# Binding a phosphatase around its histidine loop

A histidine, flanked by an arginine and a glycine, marks a loop of glucosyl-3-phosphoglycerate phosphatase from Alphaproteobacteria, the target of this 65-residue minibinder. All structures and outcomes here are computed, and none has been checked by experiment.

Target sequence: MNDFPKIWFLRHGETEWNAEGRIQGQMESDLTERGIAQAHHQAELVRPILQREAPPCLVSPLRRAQQTAKIALGGAAFDTDPRLAEVQAGVFQGLTRAEIAATYPEIHARAQTNLDLFCAAPEGEGYATFHARVLTLLQALKAPTLIVAHGLWGQVMRGIICGLDYDELADLPNEQGCVYRLENGCETALR

Starting binder: QLTREQRRKIKRLQRLAAREPTPRGRELLERAEALGSNADDAFFSDLNSWRADVQEARWRRDGNQ

The starting binder has no reliably predicted position on the target. Each trial mutates the best design so far and is compared with it.

## The first helix and the C-terminal end

Does R15A, in the binder's first helix, improve predicted affinity? No, it comes out poorer. Alanine removes a long, positively charged side chain, but neither version docks convincingly, so no contact explains the drop.

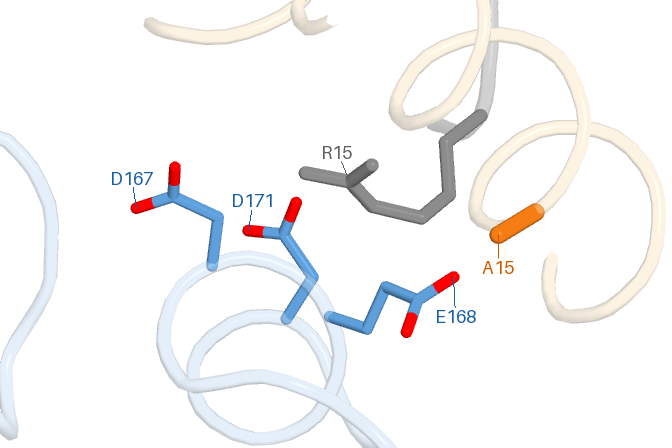
R15A near target D167, E168 and D171, with the old side chain gray, the new one orange and target residues blue. The close-ups each come from a single predicted structure, whose polar contacts are dashed; the description keeps to bonds found in a majority of the models.

Is the interaction likely to be reinforced by D62E+N64D, in the binder's third helix and tail? No, it is likely left as is. One acid is lengthened and another added, yet the placement remains uncertain and the starting design stays.

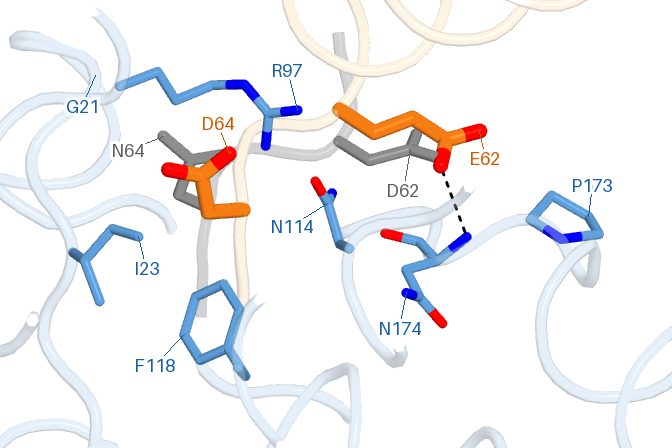
D62E+N64D with target G21, I23, R97, N114, F118, P173 and N174.

Does L16M+R19Q, in the first helix, leave predicted binding better or worse? Neither; it looks about equal. A more flexible hydrophobic residue and one less positive charge still give no dependable pose, and the pair is dropped.

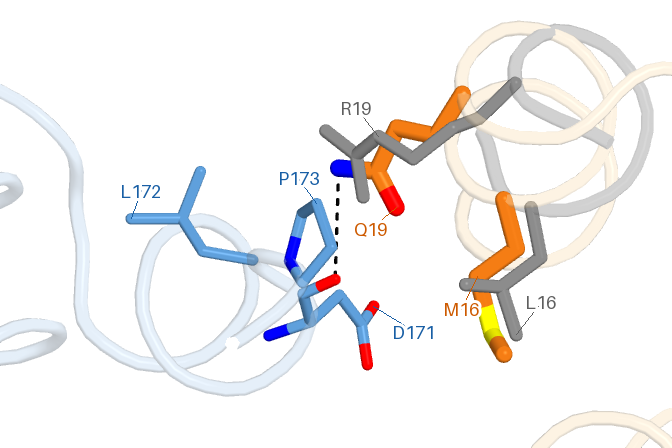
L16M+R19Q with target D171, L172 and P173.

Is D62T harmful or helpful? Harmful, in the prediction. Threonine is uncharged and branches close to the backbone, which helices tend to disfavor, but there are no trustworthy contacts to compare.

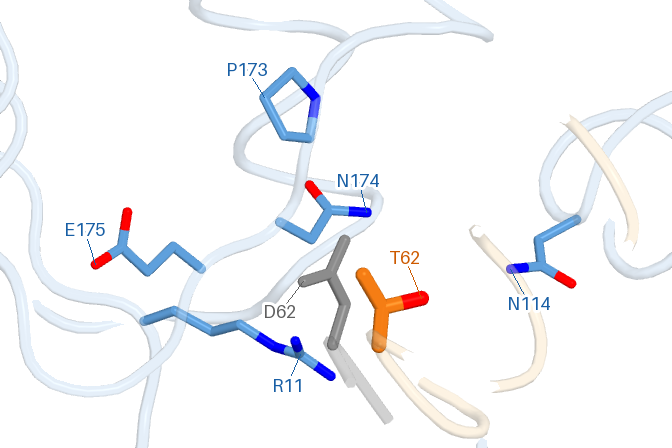
D62T with target R11, N114, P173, N174 and E175.

Does D62E+Q65D give the binder better predicted affinity? Yes, far better, and it becomes the best design so far. The binder now settles into a defined pose. Its E62 rests against target P173 and N174, hydrogen-bonds to the N174 backbone, and uses its own backbone to bond with target R11.

The binder's last residue, D65, forms a salt bridge with target R64 and hydrogen bonds with target H12, Q24 and the backbone of Q24 and G25. It also lies against target F118 and E86, the latter a like charge. Arginine and backbone amides are natural partners for a carboxylate, which may offset that repulsion. The gain belongs to the pair, although D62E's earlier neutral showing alongside N64D suggests that D65 matters.

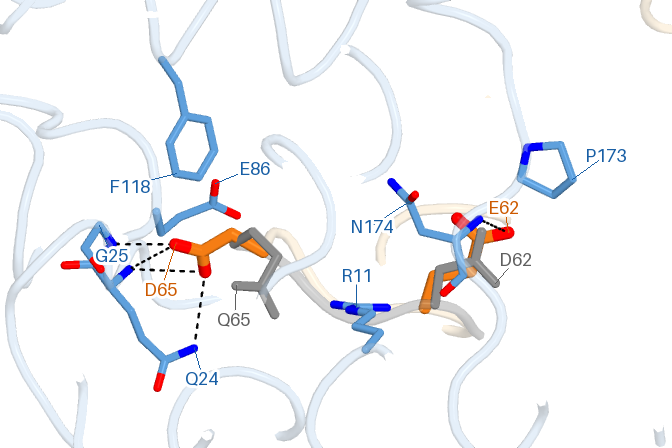
D62E+Q65D with target R11, Q24, G25, E86, F118, P173 and N174.

Is the interaction likely to be strengthened by R8M+N64R? No, it is likely undermined severely, and the defined pose disappears. In the first helix, binder R8 had a salt bridge with target D167 that methionine cannot make. In the tail, binder N64 lay against target I23, R97 and F118 and hydrogen-bonded to G21, R97 and N114. An arginine there could be repelled by R97, but either mutation might be responsible.

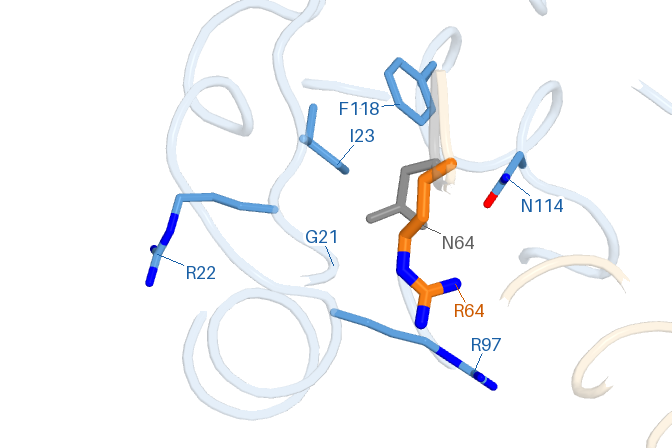
N64R with target G21, R22, I23, R97, N114 and F118.

Will E62T leave the binder binding better or worse? Worse, by prediction. Threonine keeps the backbone bond to target R11 but loses the contacts with P173 and N174, presumably for lack of reach. The first helix also trades partners: binder R12 and R15 gain salt bridges with target D167 and E168, while R8 loses its own. E62 stays.

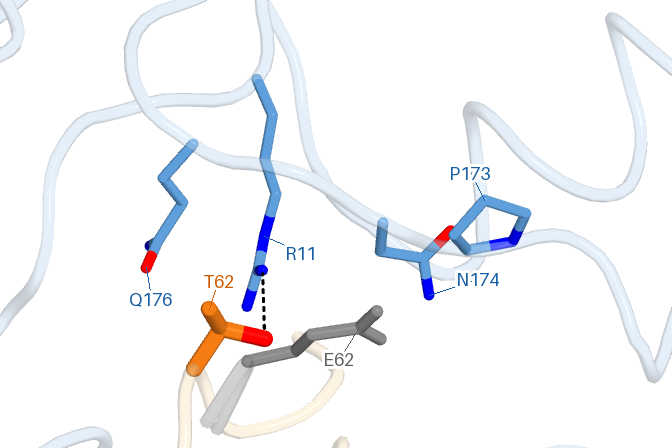
E62T with target R11, P173, N174 and Q176.

Is R19Y+N64H harmful or helpful? Helpful, according to the model, and both mutations are carried forward. Binder R19 hydrogen-bonded to the backbone of target D171 and touched P173; tyrosine gives up the bond and lies along D171, L172 and P173. Binder H64 keeps its place against target I23, R97 and F118, exchanging a hydrogen bond with R97 for an added one with N114. Rings plausibly suit both partly hydrophobic surfaces, though their separate contributions are unknown.

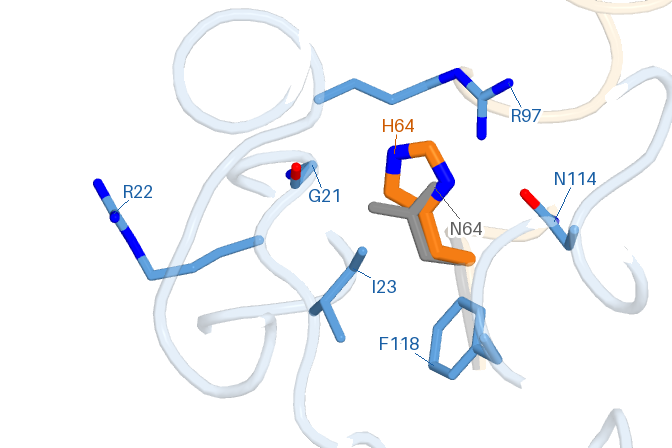
N64H with target G21, R22, I23, R97, N114 and F118.

## The margins of the interface

Does S37G, in a binder loop, raise predicted affinity? No, it is far poorer. Neither residue has a steady contact with the target, yet binder R8 loses its salt bridge with target D167 and binder R15 loses its bridge with D171, while other contacts form. Glycine may loosen the loop and shift the first helix, but that is an inference.

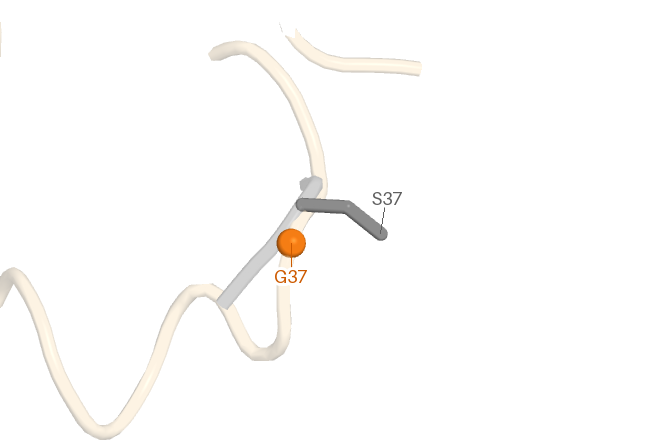
S37G, with the old binder overlaid on the new pose and no target residue near enough to draw.

Is the interaction likely to be reinforced by E33R+S45D, in the second and third helices? No, it is likely weakened. Neither position holds a contact before or after. Binder K11 gains a salt bridge with target E168 while binder R12 loses one with D171, so the altered charges may act indirectly.

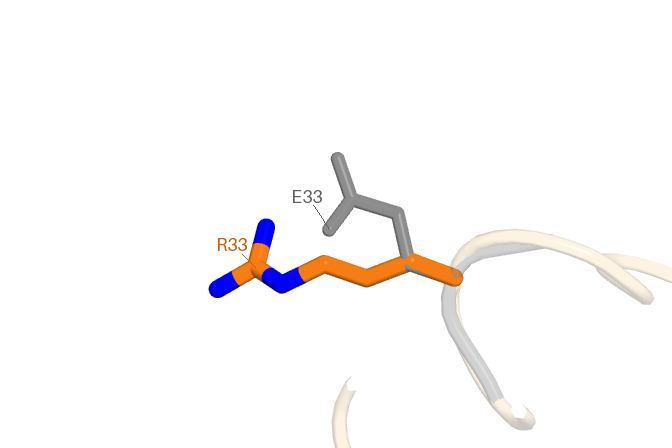
E33R, with the old binder overlaid on the new pose and no target residue near enough to draw.

Does L29A, in the second helix, make modelled binding better or worse? Worse. Neither side chain engages the target steadily, though binder R58 loses its contact with target P173. Leucine may help hold the binder's helices together; the interface alone says little.

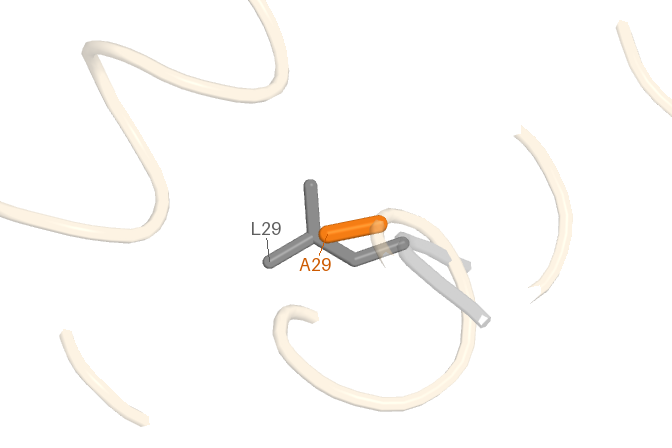
L29A, with no target residue near enough to draw.

Is R51I, in the third helix, harmful or helpful? Helpful, as computed, and this becomes the best design so far. Binder R51 hydrogen-bonded to the backbone of target Q112, whereas isoleucine makes no lasting contact. Binder Q55 takes over the bond to Q112, R58 gains one to the target L172 backbone, and R15 settles against target D167, although D65 loses a bond to Q24. Removing the arginine may let the helix seat more favorably.

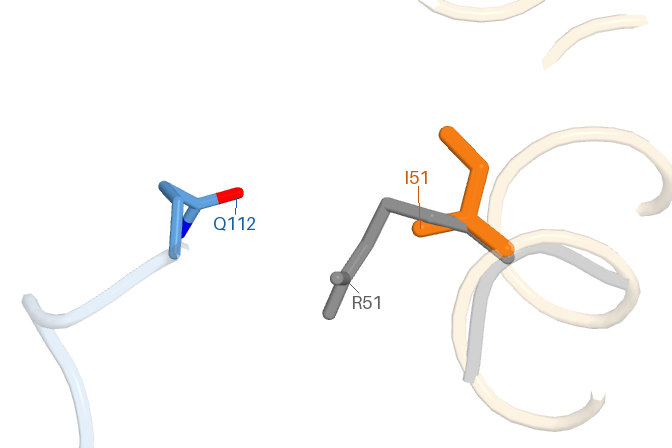
R51I beside target Q112.

## The tail and the helix faces

Does S49A+D65N improve on the predicted affinity of the best design so far? No, it is poorer. Position 49, in the third helix, has no steady contact either way. Binder N65 still touches target F118 but lacks the aspartate's salt bridge with R64 and its bonds to H12, Q24 and G25.

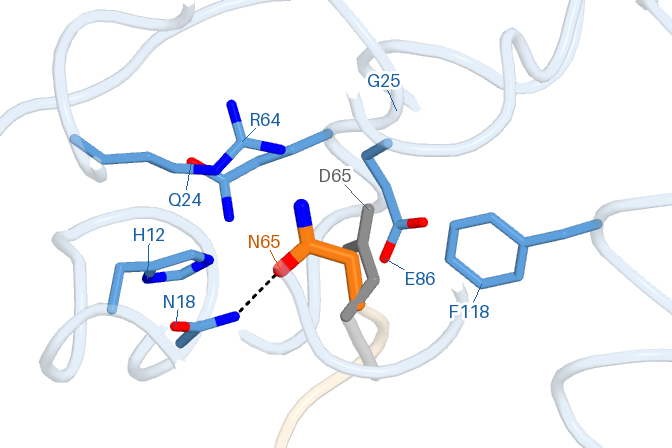
D65N with target H12, N18, Q24, G25, R64, E86 and F118.

Is the interaction likely to be reinforced by D65N alone? No, it is likely undermined. The asparagine only grazes target R11, N18 and N174, and binder H64 loses its hydrogen bonds with target N114. Asparagine is close to aspartate in size, so this points to the negative charge as what holds the tail in place, despite nearby target E86.

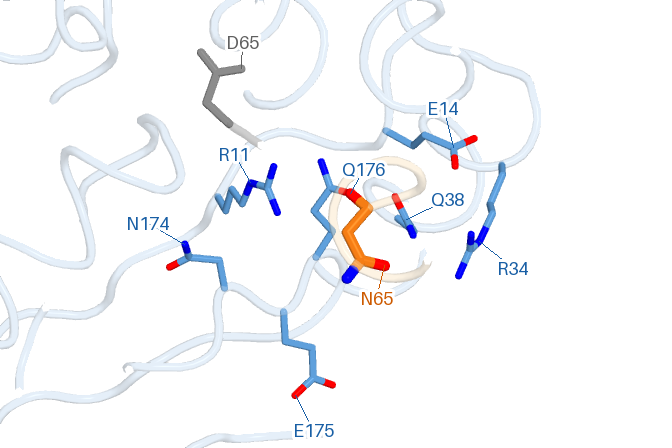
D65N, with the old binder overlaid on the new pose, near target R11, E14, R34, Q38, N174, E175 and Q176.

Would R8K+L16I leave binding better or worse? Worse, the model predicts. Lysine keeps the positive charge but not the salt bridge with target D167, perhaps because it is shorter than arginine. Isoleucine touches target D171 as leucine did, while binder R58 loses its bond to the L172 backbone. Neither mutation is tested alone, so the cause stays open.

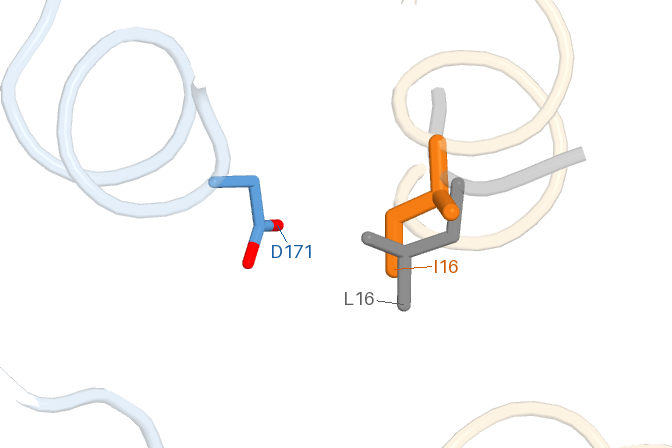
L16I beside target D171.

Is R58H+D65E harmful or helpful? Very harmful, in the prediction. From the third helix, binder R58 bonded to the backbone of target D171 and L172 and lay against P173; the shorter histidine merely brushes N114 and D171. Binder E65 leaves the aspartate's site and only skims target N18, E20 and G21. Binder R8 also loses its salt bridge, so the disruption is widespread and cannot be assigned to one mutation.

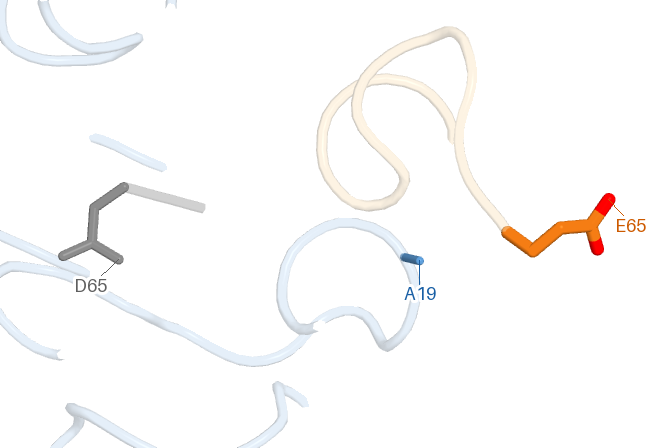
D65E, with the old binder overlaid on the new pose, near target A19.

Does R8Q+Q55R give better predicted affinity? No, poorer. Neutral glutamine loses the salt bridge with target D167. Binder R55 replaces the bond to the target Q112 backbone with bonds to the A111 backbone and N114, and touches T113. Meanwhile binder W59 loses its own bond to N114, which suggests competition for that partner.

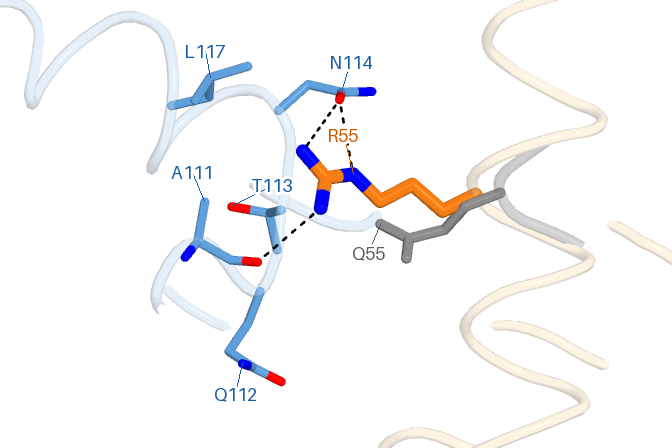
Q55R with target A111, Q112, T113, N114 and L117.

Is the interaction likely to be strengthened by L16Q+D65E? No, it is likely undermined severely. Binder Q16 keeps the contact with target D171 and adds a hydrogen bond. Binder E65 makes salt bridges with target R11 and R64 and bonds to H12, H150 and the G151 backbone, still close to E86. These attractive contacts do not explain the result. Elsewhere, binder R15, Q55 and R58 lose contacts with target D167, Q112 and P173, respectively, so the longer acid or the lost leucine may displace the helices.

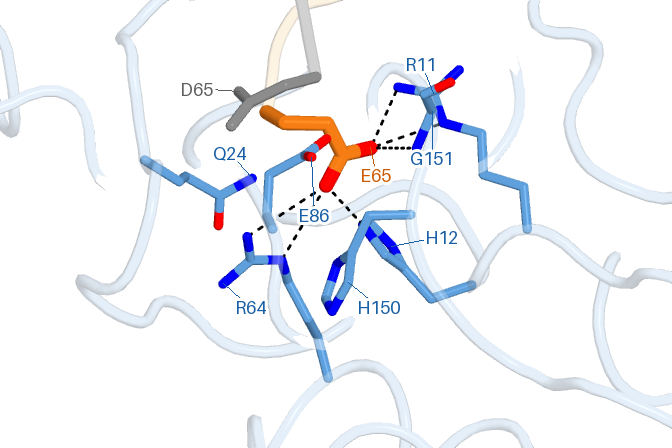
D65E with target R11, H12, Q24, R64, E86, H150 and G151.

## What the target asks of a binder

The best design overall carries R19Y+R51I+D62E+N64H+Q65D. It has a confidently modelled interface and is predicted to bind far better than the start.

Final binder: QLTREQRRKIKRLQRLAAYEPTPRGRELLERAEALGSNADDAFFSDLNSWIADVQEARWRREGHD

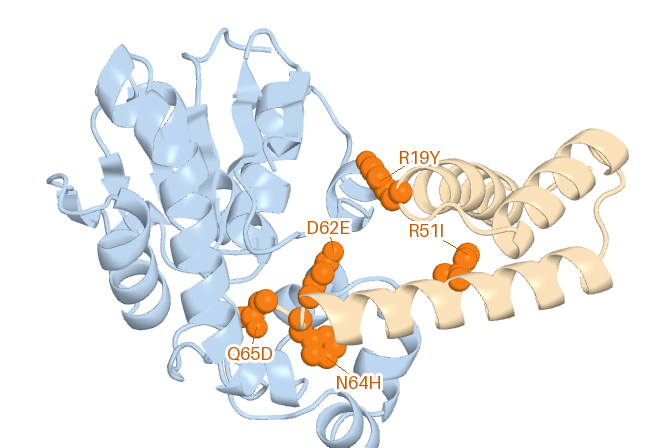
The final complex, with the target pale blue, the binder pale orange and side chains that differ from the start as orange spheres.

The predictions favor an aspartate at binder position 65, paired with target R64 and bonded to H12, Q24 and G25. Beside it, they favor a glutamate at 62 that reaches target P173 and N174. Histidine at 64, against target I23, R97, N114 and F118, and tyrosine at 19, over L172 and P173, are favored as a pair.

On the binder's first helix, arginines at 8, 12 and 15 complement the target's acidic D167, E168 and D171, with L16 alongside. On the third, Q55 and R58 bond to the target backbone and W59 meets target R97 and N114, while position 51 fares better as isoleucine than as arginine.

The predictions argue against asparagine at 65, threonine at 62, glycine at 37 and alanine at 29, the last two despite their lack of steady target contacts. Glutamate at 65 and replacements for binder R8 also fare poorly, though always alongside another mutation. Extra contacts at one residue are no guarantee of better predicted binding: the favored design keeps the tail and both contacting helices seated together.